# Editing a minibinder against a putative adenylate kinase

The target is a putative adenylate kinase from Methanomicrobiaceae, possibly a single domain of it: MMAAVTGTPGTGKSTVADILRKRGYSVIRQNDTIKPYIIERDSERDADVIDEDKWYEEFGKPDAVVEGHLTHILDADRIVILRLRPDILSERLKSRGYPDEKIRENLEAECLDTVLIETLDIHPEEHILEIDCTFLTPEETVDIIEEFLAGKRGYSFGNTDWSDYIGTLL

The starting binder has 69 residues: MTREELVERLIEVIIELIATKKEFQEKYREYRESDPEERARMEDDLDRMIRRLRQLLKEFMRLRRRLDQ

This is the structural model for those sequences.
């Protein structure tokens, strides 16, 4: 079974992936797989442009957890979306040293449910779990993920409403 | 289009995104509570709402990109 752990940058995917690996899961990090698919540098976004279609086509379906902010586009059997309250997310992105424009773009994506909307466009609803990590430890988040992957927790999404934060970003 | 017009249009798209998301959430809750035959009848509506949400998100990104120029 392939499972994706996705979410906007700064939601804790990396830490969750590290804990899953320590618990014995096979973990593939998106960033270890994307370099051959980089088409160009978007200097305005301070980001790489990725050939997502080719990455998807060639990725296959390993028995692993795949961690990254684009992993929800892959042919995973389960998609876990990490969410985080935008004020906390903003602080994390600032500490990473992101330019202000890149921070705003990621906060907008989180406020507008971008990852969830993209996931619903691709995957059946019964494969999707959204986790609001705002008041969870990384270990508690991984406990919830494990329950979902084991079939002990049902799918759930649409319980996060950050729309009140969008006005501060305009 | 002026910067002010772009901002105004961006706000309109955000309002519609929020409204469409709430409508989808309500319809989806109804879907989950329905029997399989009723669910089958609701799937086209849910699919249309997901596609509309995707379209609105693409429009938001396009408008934001123009504002950043």

The site combines the target's nonpolar L112, I117, L120, F157, I166 and L170 with many acidic residues, including E108, D113, E118, E125 and D161, and the basic R45 and R104. The binder meets it with two helices. All structures and outcomes here are computed, not measured. Each trial makes one edit to the parent, the best design up to that point.

## 1. K22H

The binder's K22, in helix 1, has no lasting contact with the target. After K22H, how well does this binder bind?

Probably far less well than before, so the parent stays. H22 forms a hydrogen bond with the target's D161. Losing a positive charge near an acidic surface could matter, but the contacts do not explain so large a drop.

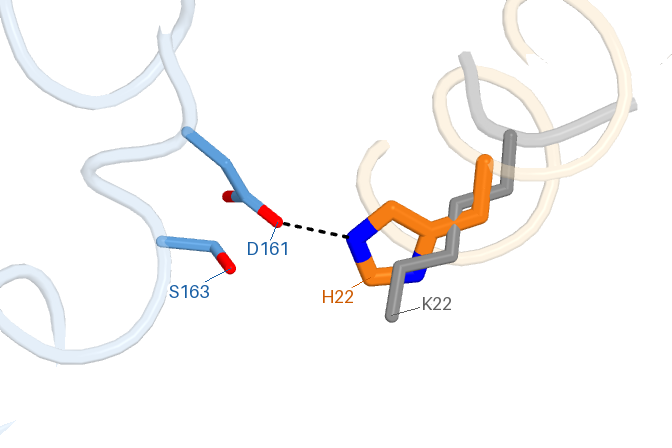
The binder's K22H edit near target residues D161 and S163, with the old side chain gray, the new one orange and the target blue. The close-ups each come from a single predicted structure, whose polar contacts are dashed; a bond that most other predictions lack is treated as absent in the text.

## 2. R64Q

In binder helix 2, R64 forms a salt bridge with the target's E108 and rests against its R104, despite their like charges. Would R64Q make the predicted binding worse or better?

Far worse, and the edit is dropped. The variant cannot be placed on the target with confidence. Glutamine is shorter and neutral, so the likely cost is the charge pairing with E108.

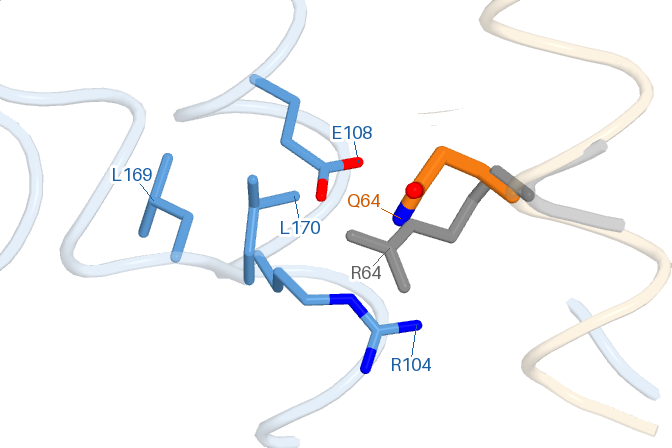
R64Q overlaid on the parent's pose, with target residues R104, E108, L169 and L170.

## 3. Q25E

The binder's Q25, in helix 1, hydrogen-bonds to the backbone of the target's G158. Suppose you need a binder at least as good as the parent. Does Q25E clear that bar?

No, it is predicted to fall far short, with no reliable binding position, and Q25 stays. Glutamate keeps the shape of glutamine but cannot donate a hydrogen bond. It also brings negative charge toward the target's D113, and either change could be responsible.

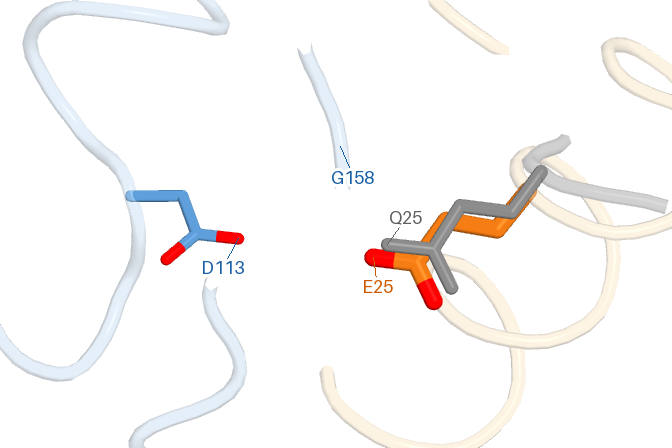
Q25E with target residues D113 and G158.

## 4. I11F

I11, early in binder helix 1, only grazes the target's L170. How well does the binder bind after I11F?

Probably much less well, so the parent is unchanged. F11 also makes only glancing contact with L170. The larger ring adds no apparent grip, and the contacts leave the loss unexplained.

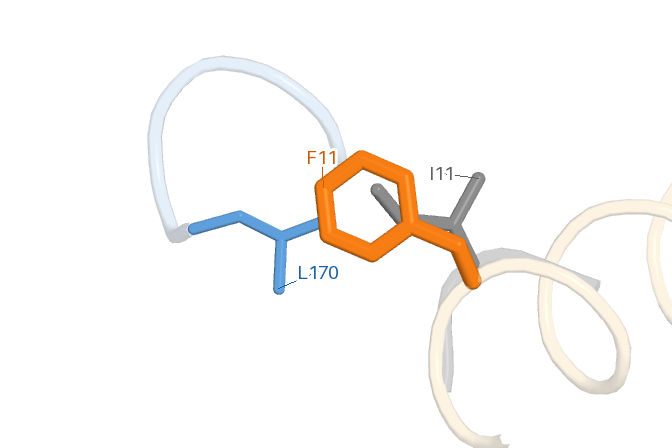
I11F beside the target's L170.

## 5. D68I

Near the end of binder helix 2, D68 forms a salt bridge with the target's R104 but also sits close to its acidic E101 and E105. Would D68I hurt or help the modelled binding?

It hurts greatly and is discarded. How this variant sits on the target is uncertain. Isoleucine removes the repulsion but also the salt bridge, and a greasy side chain probably suits this charged patch poorly.

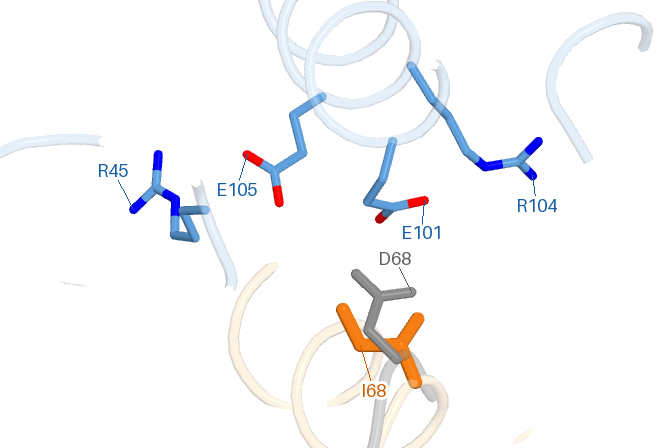
D68I among target residues R45, E101, R104 and E105.

## 6. I14A

The binder's I14, in helix 1, lies against the target's I166 and L170. If the parent sets the bar, does I14A clear it?

Yes, it is predicted to surpass it, and this variant becomes the parent. A14 gives up I166 but still touches L170, and the binder's L10, I11 and F60 now close around L170 too. The smaller side chain seems to make room for the target's leucine to settle among them.

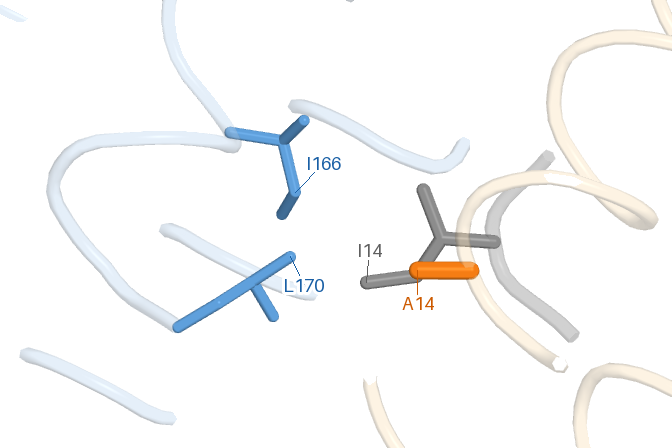
I14A with target residues I166 and L170.

## 7. K22H

In the parent carrying A14, K22 lightly brushes the target's D161 and S163. After K22H in this setting, how well does the binder bind?

Probably about as well as before, and K22 stays. H22 again hydrogen-bonds to D161, yet the large loss of trial 1 does not recur. The improved fit around L170 may make the binder more tolerant. An edit's effect can depend on the design that receives it.

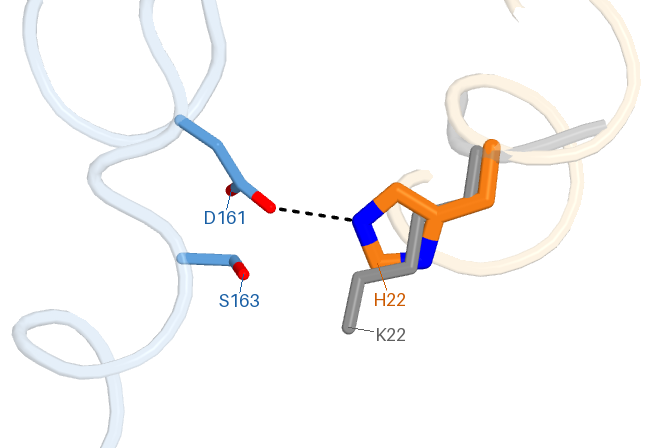
K22H in the A14 design, near target residues D161 and S163.

## 8. Y28H

Y28, in binder helix 1, leans on the target's E125 and F157. Would Y28H make the binder worse or better in the prediction?

Better, and H28 joins A14 in the new parent. Histidine keeps both contacts and adds a hydrogen bond to E125. Its smaller ring probably puts a donor where the carboxylate can reach it, while still offering a flat surface to F157.

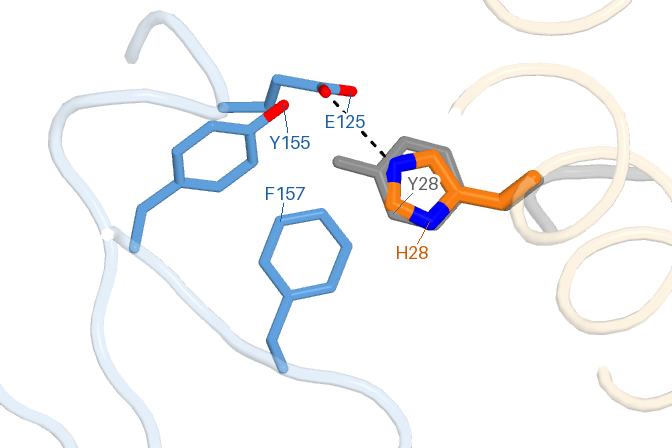
Y28H with target residues E125, Y155 and F157.

## 9. L17E

The binder's L17, in helix 1, touches the target's L112. Does L17E give a binder at least as good as the parent?

Yes, the prediction roughly matches it, though without a gain L17 stays. E17 still touches L112, presumably through its carbon stem. The binder's K21 loses its salt bridge with D161 but gains a hydrogen bond to the target's C111 backbone. The binder's L57 also reaches L112, and its M61 reaches E105. These shifts may offset one another.

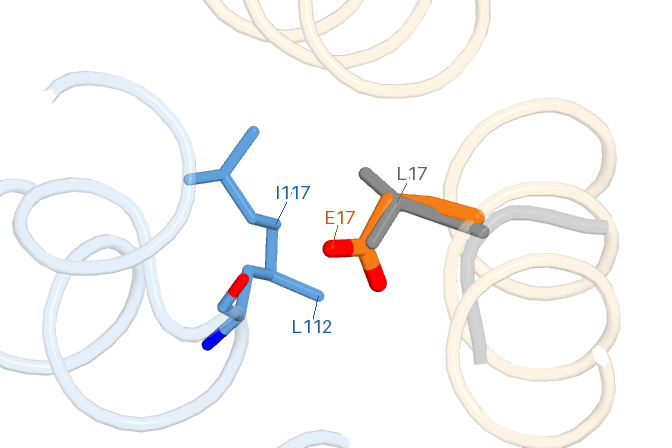
L17E with target residues L112 and I117.

## 10. F60M

F60, in binder helix 2, contacts the target's E108, L112 and L170. After F60M, how well does this binder bind?

Probably far less well, so F60 is kept. No dependable bound arrangement emerges. Methionine is nonpolar too, but its slim, flexible chain probably cannot replace a broad ring spanning the target's L112 and L170.

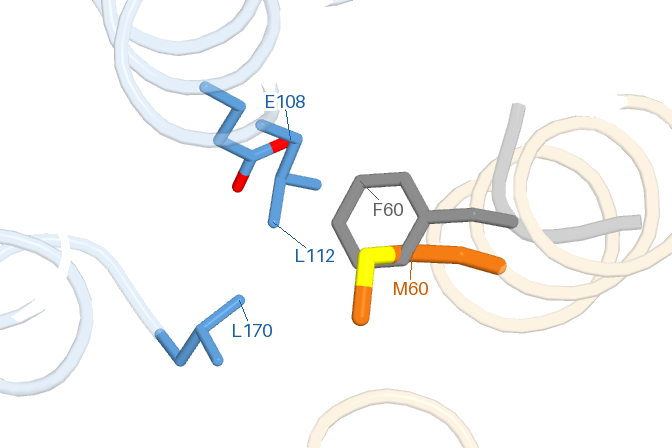
F60M among target residues E108, L112 and L170.

## 11. K21R

The binder's K21, in helix 1, lies against the target's D113 and forms salt bridges with D113 and D161. Is K21R expected to weaken binding or strengthen it?

Neither, and the parent keeps lysine. R21 holds on to D113, including the salt bridge, but loses D161. Together with trial 9, this suggests that the bridge to D161 is dispensable when other contacts hold.

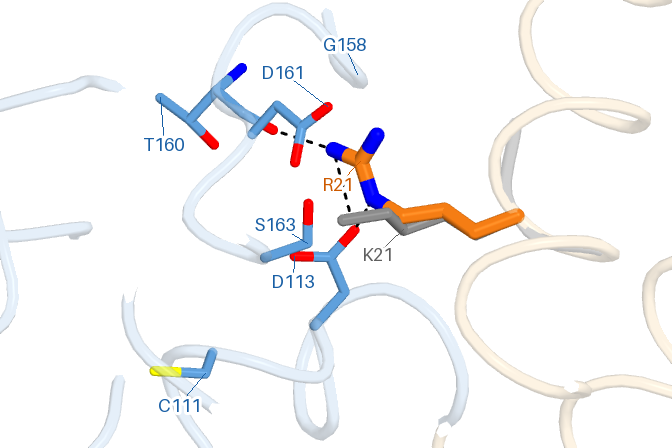
K21R near target residues C111, D113, G158 and D161.

## 12. K22A

The binder's K22 still just skims the target's D161 and S163. Does K22A meet the standard set by the parent?

Yes, it is predicted to be about equal, and the parent stays. A22 makes no consistent target contact. With histidine and alanine both tolerated once A14 is present, this position appears to contribute little in these designs.

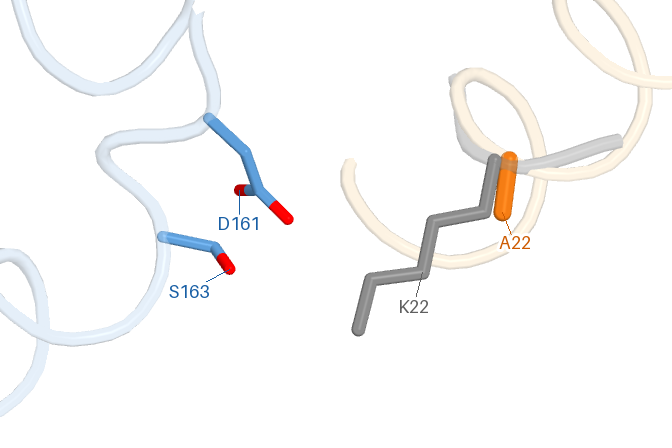
K22A near target residues D161 and S163.

## 13. R32V

R32, late in binder helix 1, rests against the target's Y155 and hydrogen-bonds to it. How well does the binder bind after R32V?

Probably about as well as before, so the edit is not adopted. V32 loses Y155 and has only a faint contact with the target's E125. The arginine's contacts may be worth little because they lie at the rim, where water competes for hydrogen bonds.

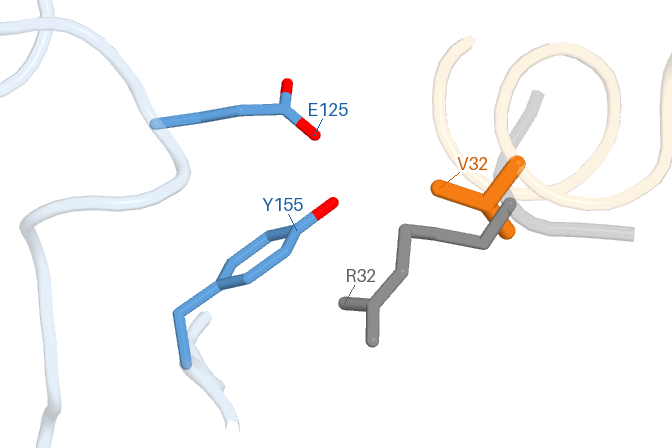
R32V with target residues E125 and Y155.

## 14. R32T

The binder's R32, with its hydrogen bond to the target's Y155, is now exchanged for a small polar residue. Would R32T make the computed binding worse or better?

Neither, and R32 remains. T32 has no persistent contact with the target. Since valine and threonine fare alike, the link to Y155 looks optional.

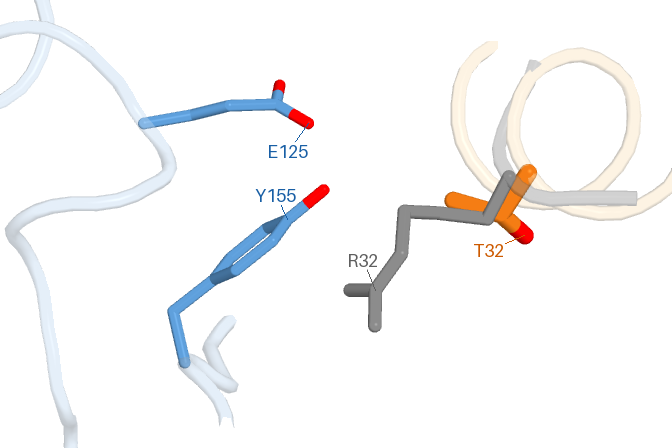
R32T with target residues E125 and Y155.

## 15. L57F

L57, in binder helix 2, nestles against the target's T114 and I117. With the parent as the bar, does L57F clear it?

No, it is predicted to fall short, and L57 stays. F57 keeps T114 and reaches the target's A109 and L112, but leaves I117. Further along, the binder's M61 meets E105 and its R65 meets R45, while its D68 loses a salt bridge with the target's R45. The bulky ring probably nudges the helix, so the new contacts come at the cost of better ones.

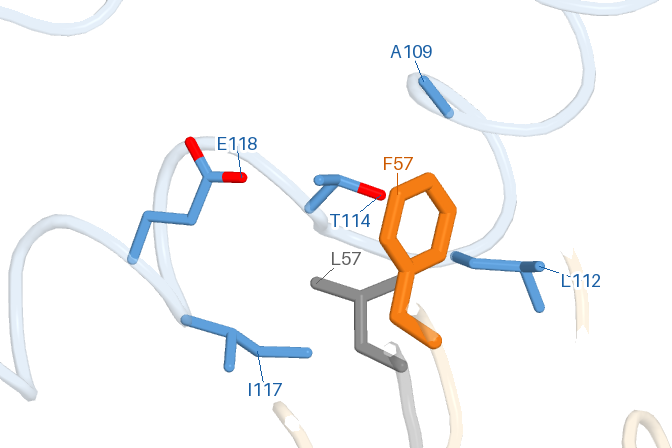
L57F among target residues A109, L112, T114 and I117.

## 16. R64K

In this parent, the binder's R64 pairs with the target's E108, lies against R104 and hydrogen-bonds to the L169 backbone. After R64K, how well does this binder bind?

Probably less well, and the edit is set aside. K64 touches E108 and keeps the salt bridge, but loses R104 and L169. The binder's D68 also loses its bridge to R104. Read alongside R64Q, this suggests that charge is only part of the job, and that arginine's flat, hydrogen-bonding tip supplies the rest.

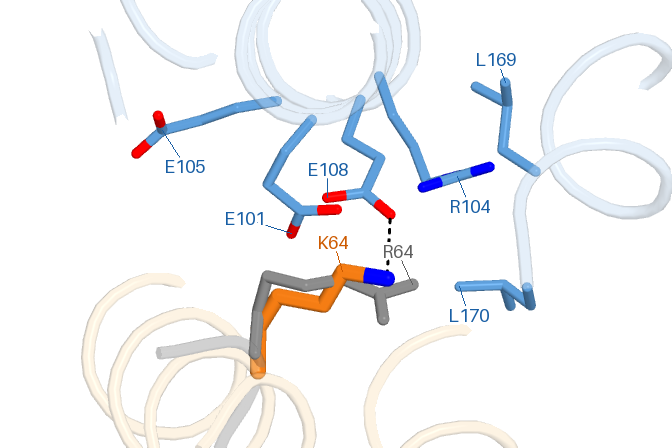
R64K among target residues R104, E108, L169 and L170.

## What this target wants

The best design overall carries I14A and Y28H. It is predicted to bind far better than the starting binder, with a confidently modelled interface.

Its sequence is: MTREELVERLIEVAIELIATKKEFQEKHREYRESDPEERARMEDDLDRMIRRLRQLLKEFMRLRRRLDQ

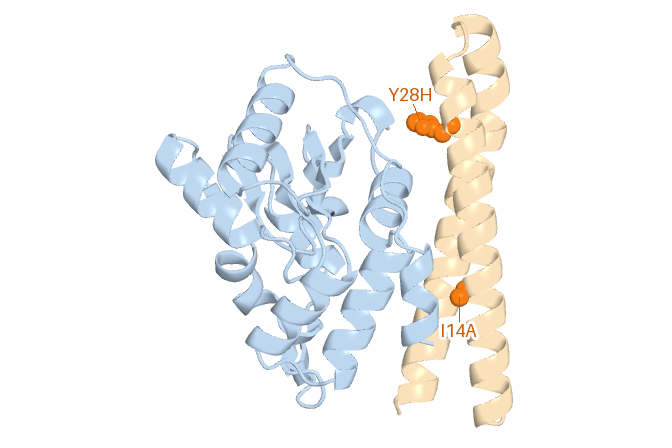
The final complex, with the target pale blue, the binder pale orange and the changed side chains A14 and H28 as orange spheres.

The predictions favor a nonpolar pocket for the target's L170, formed by the binder's L10, I11 and F60 with a small residue at 14. They favor an aromatic ring at binder position 60, and leucine at 57 against the target's T114 and I117. The binder's F24, I50, L53 and R54 extend the interface across the target's I117 to D121, though no trial tests them.

Among polar contacts, the predictions favor histidine at binder position 28 for the target's E125 and F157, arginine at 64 for E108 and the L169 backbone, and aspartate at 68 for R45 and R104. Lysine or arginine serves at 21, facing the target's D113. With A14 in place, binder positions 17, 22 and 32 accept the substitutions tried.

The edits to avoid, by these predictions, are phenylalanine at binder positions 11 or 57, glutamate at 25, methionine at 60, glutamine or lysine at 64, and isoleucine at 68. Several of these are tested only in the starting design, and their cost could differ in another parent.